The starting design was an 89-residue helical minibinder, modelled against a flagellar protein from Bacillaceae, or possibly one domain of that protein.

Target sequence: MNEVVDCPRCGELYMSNAFREVCPKCSRSEEEMYQKAYTFLRKRENRAATLERIVEISGATEEMIHRWVKKGRLQAAQFPNLGYPCDRCGTIIQKGKMCNSCVDEFENDLKILEREQEFDRARKEQHQQTYHGRRKD

Starting binder sequence: HLSEKEKREMEEEIKKEIARELRRLGEKQGSEELFSLAEMALKYNGEDLFDLIVYLANNPPEIAKDDEDFDEFHNAIYKIAQAKLRVLN

In silico complex, binder last:
Amino acid sequence: MNEVVDCPRCGELYMSNAFREVCPKCSRSEEEMYQKAYTFLRKRENRAATLERIVEISGATEEMIHRWVKKGRLQAAQFPNLGYPCDRCGTIIQKGKMCNSCVDEFENDLKILEREQEFDRARKEQHQQTYHGRRKD
Amino acid sequence: HLSEKEKREMEEEIKKEIARELRRLGEKQGSEELFSLAEMALKYNGEDLFDLIVYLANNPPEIAKDDEDFDEFHNAIYKIAQAKLRVLN
């Protein structure tokens, strides 16, 4: 939990903790970039700003901005040109964990699994019906 | 320079102030998640209070759907932290 690790962003050693994924310096730098982006975006004329525009005015990376949207720090409903990648395919989305296509694939996989479970249950019931019961009442 | 005791006392006051604001917003917006964040803020005992502020900012509750509710949450954690953390440093 509290270990000395390399910062994944700058490579410097720091003491890790459960509240921070980067060193304190990188954490403060990211928060400064966030405040620039937030201040810019809360103005109504800037609501439709592109990802590229926000990178330009804040100095943030695309990854940082995607993370802010995913975590709800920038409300996707208010900023139509911002989003974050689908967990499965990387397509930019504005809510949930997966795009509609990946959700459809997941639901199909569940249907296949359910049919396999029904088949196994039916086989198990047939064995019990032909009777040589293991346990009894 | 503040003593370690004075620093801890100021940090406790900052946590209490954040918690009060989060509870007020929880009542106003009808969000039990804000009450839970307030309790977490009071129980925070890490070394750097900035980490608490970043954690709260990265875990906003599901808030009502307009800009005003989100701005109130943002202001509750950042305005208090900015004013008070500057004094500690």
């Amino acid at each position: 939990m509290n270990e000395v690790v390399d910062c994944p962003r700058c490579g410097e050693l720091y003491m890790s903790n459960a509240f921070r994924e980067v060193c304190p310096k990188c954490s403060r730098s990211e928060e400064e970039m966030y405040q620039k982006a937030y201040t810019f975006l809360r103005k109504r004329e800037n609501r439709a700003a592109t990802l590229e525009r926000i990178v330009e005015i804040s100095g943030a990376t695309e990854e940082m901005i995607h993370r802010w949207v995913k975590k709800g720090r920038l409300q996707a409903a208010q900023f139509p040109n911002l989003g974050y990648p689908c967990d499965r395919c990387g397509t930019i989305i504005q809510k949930g964990k997966m795009c509609n296509s990946c959700v459809d694939e997941f639901e199909n996989d569940l249907k296949i699994l359910e049919r396999e479970q029904e088949f196994d249950r039916a086989r198990k019931e047939q064995h019990q019906q032909t009777y040589h019961g293991r346990r009894k009442d | 320079h503040l003593s370690e005791k004075e620093k801890r006392e100021m940090e406790e006051e900052i946590k209490k102030e954040i918690a009060r604001e989060l509870r007020r917003l929880g009542e106003k917006q009808g969000s039990e998640e804000l009450f839970s964040l307030a309790e977490m803020a009071l129980k925070y005992n890490g070394e750097d209070l900035f980490d608490l502020i970043v954690y709260l900012a990265n875990n906003p509750p599901e808030i009502a759907k307009d800009d005003e509710d989100f701005d109130e949450f943002h202001n509750a954690i950042y305005k208090i932290a900015q004013a008070k953390l500057r004094v500690l440093n």

All structures were predictions, and each verdict on binding came from computation rather than measurement.

The binder met the target mainly through its third and fourth helices. On helix 3, D48 and D51 formed salt bridges with target R28 and R20, respectively, while F50 and V54 lay against a target helix at E31. Binder M40, Y44 and Y55 gathered around F19 in a target loop, and N58 and P60 reached target K71. Helix 4 ran past target Y34, Q35, Y38 and R42. Each variant was made from, and compared with, the best design up to that point, called the parent sequence.

## F50R

With F50R, in helix 3, the design was far less likely to bind, by the model. The phenylalanine had rested against target R28 and E31, and the variant could not be placed reliably on the target. Arginine removed a flat hydrophobic surface and may also have been repelled by R28.

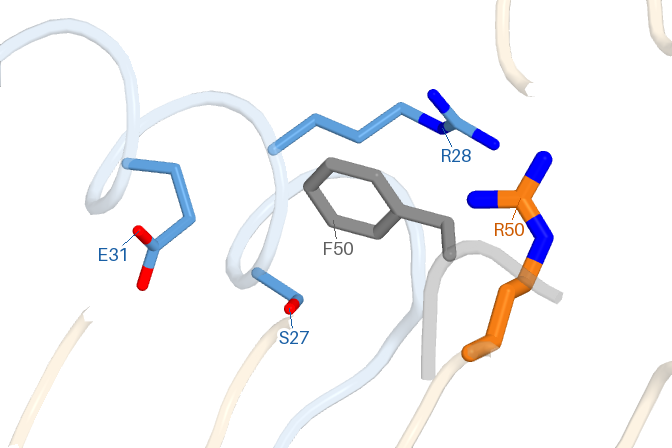
F50R beside target S27, R28 and E31, overlaid on the parent's pose, with the old side chain gray, the new one orange and target residues blue. In every panel, a dashed line is a polar contact in that particular model; the text counts only contacts that most of the models share.

## D48E+D51W

The helix 3 pair D48E+D51W scored far below the parent sequence. Besides the salt bridges to target R28 and R20, the aspartates had supplied a hydrogen bond from D51 to target N17. No dependable pose remained. Glutamate preserves charge whereas tryptophan trades it for bulk, making D51W the likelier cause, although the effects were not separated.

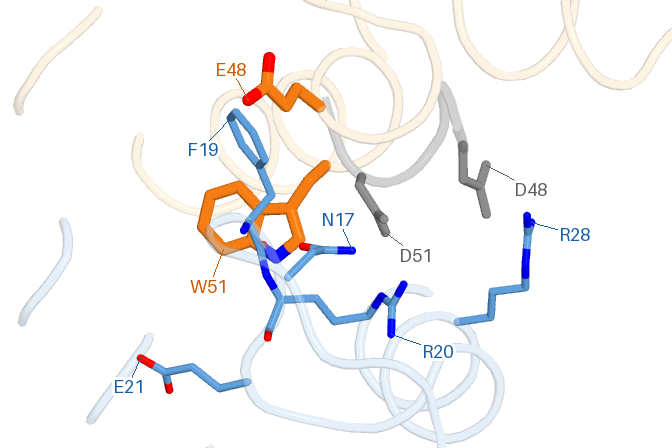
D48E+D51W overlaid on the parent's pose, near target N17, F19, R20, E21 and R28.

## V54A

Computed binding went down with V54A, in helix 3. Alanine still touched target E31, and binder N58 gained a hydrogen bond to that residue and contact with target R73. The smaller side chain probably filled the space less completely, a cost the new contacts did not appear to repay.

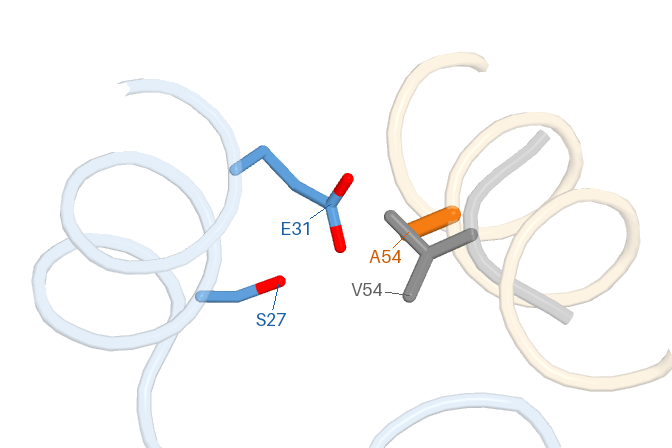
V54A with target S27 and E31.

## Y78H

Y78H, in helix 4, outperformed the starting design in silico and became the parent sequence. Tyrosine had hydrogen-bonded to target E31 and R73 and leaned on Q35. Histidine instead hydrogen-bonded to Q35 and lay against target Y38.

The whole pose shifted. Binder L52 reached target F19, Q82 met Q35, and L85 met E31. Meanwhile, binder D48 lost its salt bridge, and P60 and D67 parted from target G72 and Q78, respectively. The gain may have owed more to this new seating than to histidine's own contacts.

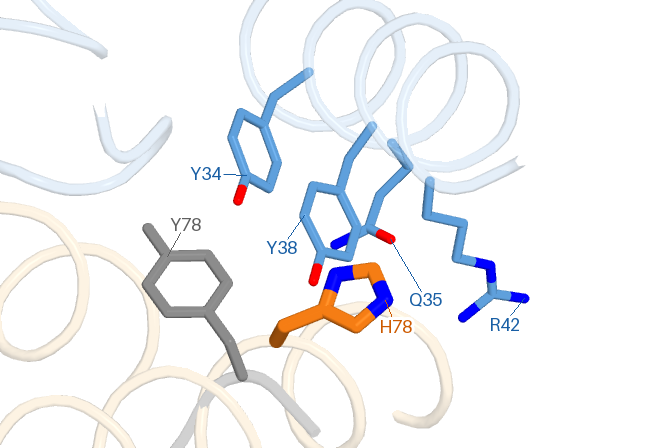
Y78H near target Y34, Q35, Y38 and R42, with the old binder overlaid on the new pose.

## L52F

The modelled interface deteriorated with L52F, in helix 3. Both side chains contacted target F19, but the variant lost the hydrogen bond between binder H78 and target Q35. A rigid ring may have fitted less easily beside F19 and disturbed the interface farther away.

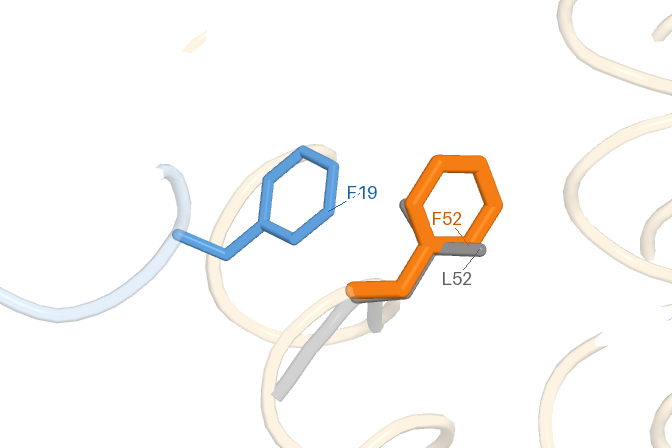
L52F beside target F19.

## E27K+P61N

E27K+P61N scored above the parent sequence, and both replacements were carried forward. Position 27, in helix 1, had no persistent target contact with either side chain. In the loop after helix 3, proline had likewise made none, but N61 hydrogen-bonded to the backbone of target K71. An amide can donate a hydrogen bond where proline cannot, which offers a plausible explanation, though a contribution from the charge reversal at 27 could not be excluded.

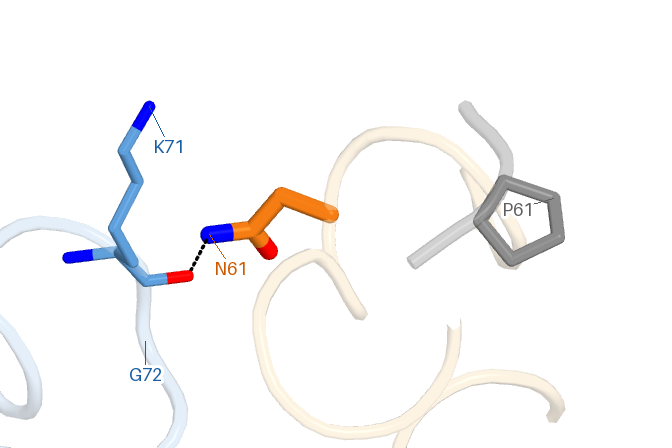
P61N near target K71 and G72, with the old binder overlaid on the new pose.

## L37I+N58Y

Computed binding fell sharply with L37I+N58Y. In helix 2, isoleucine lost the contact that leucine had made with target F19. In helix 3, N58 had hydrogen-bonded to target R73, whereas tyrosine bonded to target E30 and W68 and pressed against W68, K71 and R73. Binder N61 also lost its bond to the K71 backbone. The large ring may have displaced that loop, but either replacement could have been responsible.

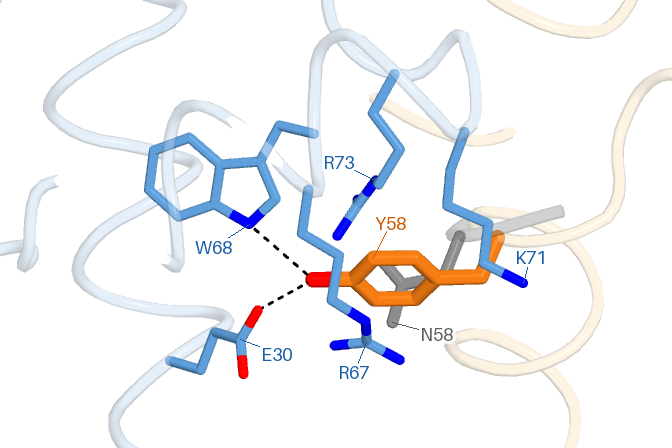
N58Y among target E30, R67, W68, K71 and R73.

## E47S+N59L

The E47S+N59L variant underperformed badly in silico. E47, in helix 3, had only grazed target R20 and P24, as loop residue N59 had grazed target K71, and neither new side chain held a contact. Binder D48 regained its salt bridge to target R28, but L37, N58 and L85 lost their contacts with target F19, R73 and E31, respectively. These peripheral residues may have helped orient the binder, although their own contacts hardly explained so large a loss.

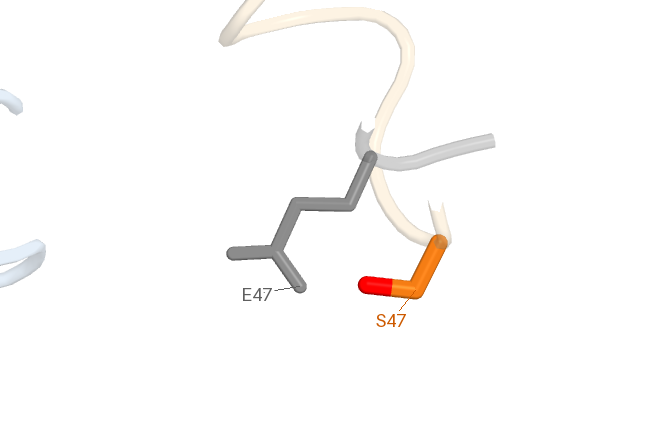
E47S, with the old binder overlaid on the new pose and no target residue close enough to be drawn.

## N58D+H78Y

N58D+H78Y left computed binding about level, and the parent sequence was retained. In helix 3, aspartate turned the hydrogen bond with target R73 into a salt bridge. In helix 4, H78 had by now been touching target Y38 and hydrogen-bonding to R42. The restored tyrosine lay against Q35, Y38 and R42, bonding to Q35 through a backbone interaction and to T39. Binder A57, H74 and N75 gained hydrogen bonds to target R73, Y34 and R42, respectively. These additions brought no net gain, but histidine was evidently dispensable in this setting.

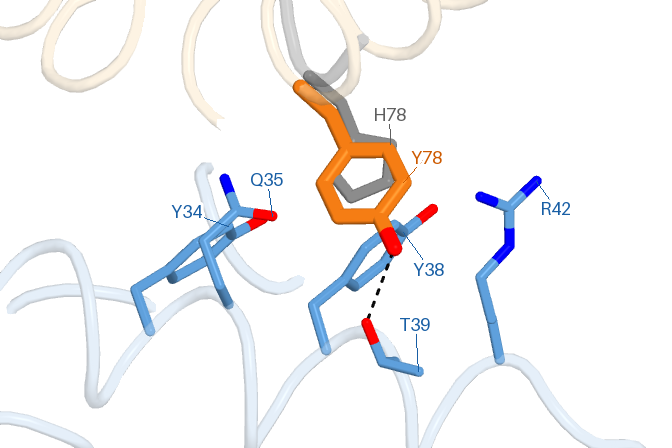
H78Y with target Y34, Q35, Y38, T39 and R42.

## E47L+L85I

By the model, E47L+L85I made the design much less likely to bind. E47 in helix 3 had sat at the fringe of target R20 and P24, while L85 in helix 4 had rested on target E31 and E32. The variant had no reliable placement. Losing the charge near R20 could have mattered, as could isoleucine's branching close to the helix backbone.

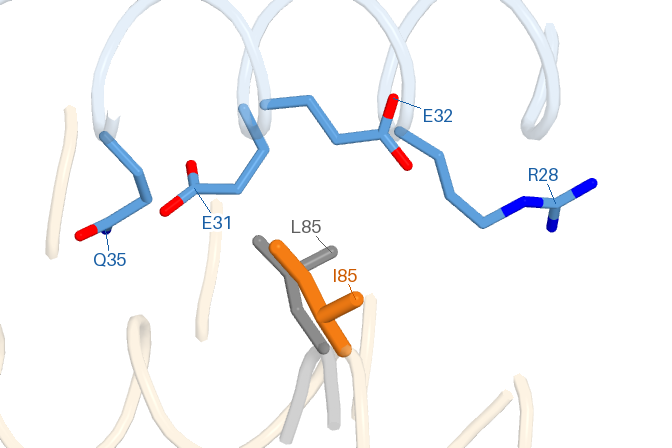
L85I near target R28, E31, E32 and Q35.

## L52M

L52M, in helix 3, scored about the same as the parent sequence and was not adopted. Methionine kept leucine's contact with target F19. Together with L52F, this suggested that an aliphatic side chain suited the space better than a ring.

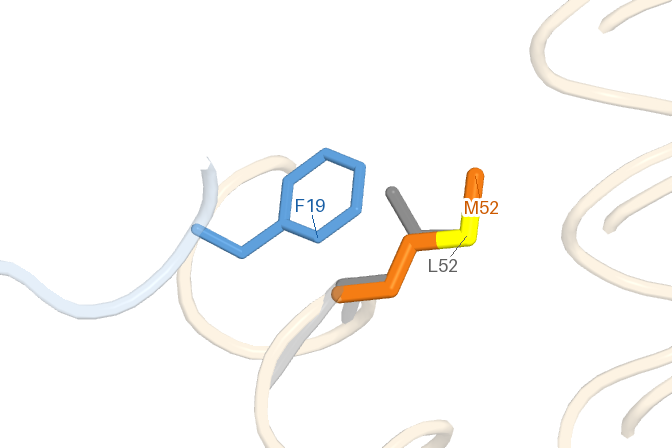
L52M beside target F19.

## D51Y

D51Y, in helix 3, underperformed the parent sequence in silico. Aspartate's hydrogen bond to target N17 and salt bridge to R20 disappeared. Tyrosine spread across target R20, P24 and S27 and hydrogen-bonded to the backbone of V22 and C23, while binder D48 took up a salt bridge with R20. As with the earlier tryptophan, aromatic bulk seemed a poor substitute for a small, well-placed carboxylate.

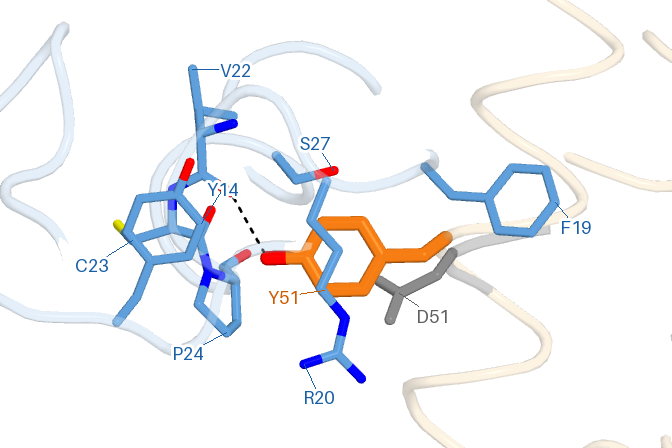
D51Y with target Y14, F19, R20, V22, C23, P24 and S27.

## N58D

On its own, N58D in helix 3 made little difference to computed binding, so the parent sequence stood. A salt bridge again replaced the hydrogen bond to target R73. The cost of stripping water from a charged group may have offset the added attraction.

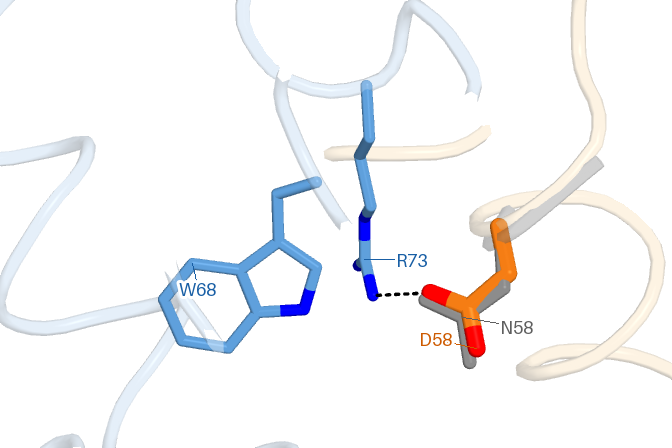
N58D near target W68 and R73.

## F70L

The modelled interface held steady with F70L, in helix 4, and the replacement was not carried forward. Leucine gave up phenylalanine's contact with target Q75, while binder H74 gained a hydrogen bond to target Y34. Either the ring had contributed little or the new bond compensated.

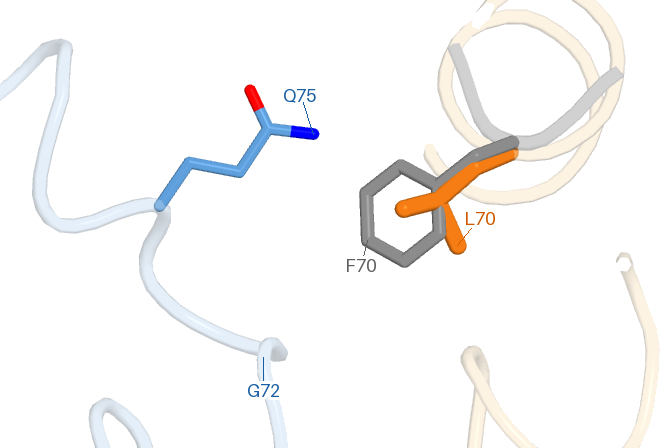
F70L near target G72 and Q75.

## L85N

L85N, in helix 4, scored far below the parent sequence. Leucine had lain against target E31 and E32, and with asparagine the model found no convincing pose. Glutamates have nonpolar carbon stems beneath their charged tips, and leucine probably covered these better than a polar amide could.

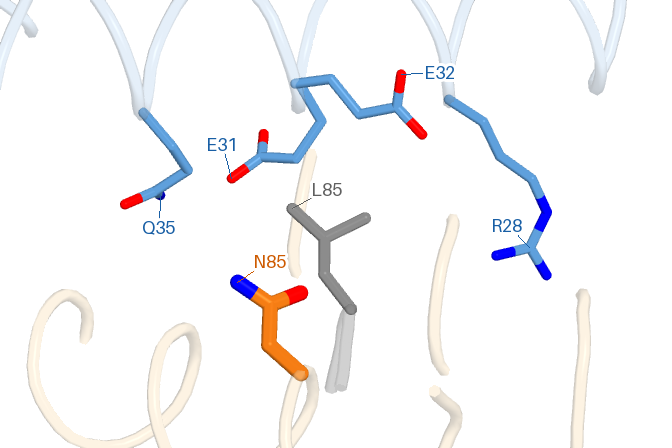
L85N near target R28, E31, E32 and Q35.

## F50L

The modelled interface deteriorated greatly with F50L, in helix 3. Phenylalanine had spanned target S27, R28 and E31, but leucine reached only R28. Binder D51, N61 and H74 lost their interactions with target N17, K71 and Y38, respectively, despite new bonds from D48 to target R20 and from L88 to R28. Since arginine had also fared poorly, the broad ring itself appeared to matter, beyond hydrophobicity alone.

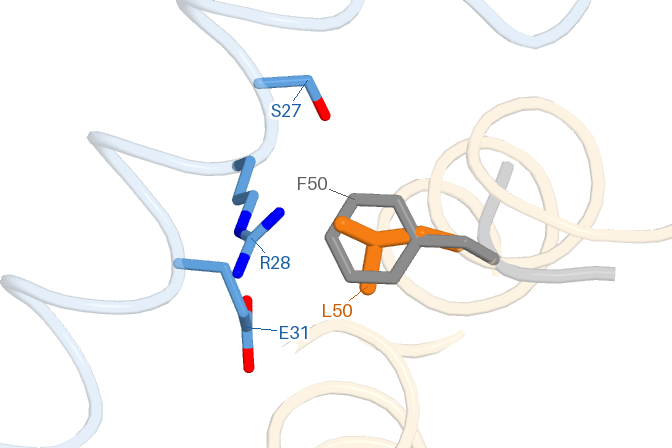
F50L with target S27, R28 and E31.

## Y44D+L52R

Computed binding dropped steeply with Y44D+L52R. Loop residue Y44 and helix 3 residue L52 had both touched target F19, and the variant could not be positioned with any certainty. Surrounding a hydrophobic ring with charges probably broke up this cluster, though the share of each replacement was unknown.

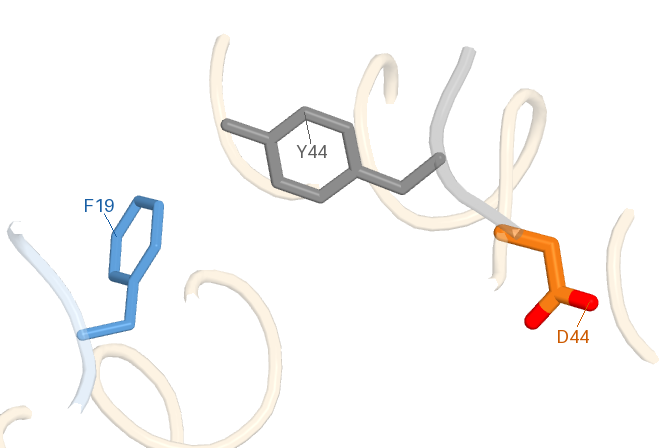
Y44D beside target F19, overlaid on the parent's pose.

## The final design and the target's preferences

The best design carried E27K+P61N+Y78H. It scored far above the starting design, and its interface was predicted with confidence.

Final binder sequence: HLSEKEKREMEEEIKKEIARELRRLGKKQGSEELFSLAEMALKYNGEDLFDLIVYLANNPNEIAKDDEDFDEFHNAIHKIAQAKLRVLN

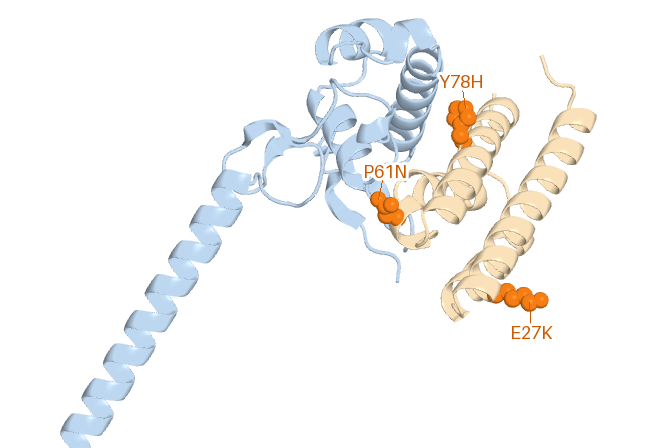
The final complex, with the target pale blue, the binder pale orange and side chains that differ from the start as orange spheres.

The predictions favored a hydrophobic enclosure for target F19, formed by binder L37, M40, Y44, L52 and Y55, with leucine or methionine at 52. Along the target helix bearing R28 and E31, they favored phenylalanine at binder position 50, valine over alanine at 54, and leucine at 85, showing that a charged surface could still call for nonpolar partners.

The preferred polar contacts came from compact side chains: binder D51 for target N17 and R20, asparagine or aspartate at 58 for R73, and N61, introduced together with K27, for the K71 backbone. Histidine at binder position 78 accompanied an improved pose and ended beside target Y38 and R42, although tyrosine was later tolerated alongside D58. Position 70 accepted leucine.

The model disfavored removing the ring at 50, introducing one at 51 or 52, and placing asparagine at 85. On the weaker evidence of paired replacements, it also argued against charges around target F19, tyrosine at 58 and the loss of binder E47. Additional contacts repeatedly failed to raise computed binding, and preserving the fit of existing ones appeared to matter more.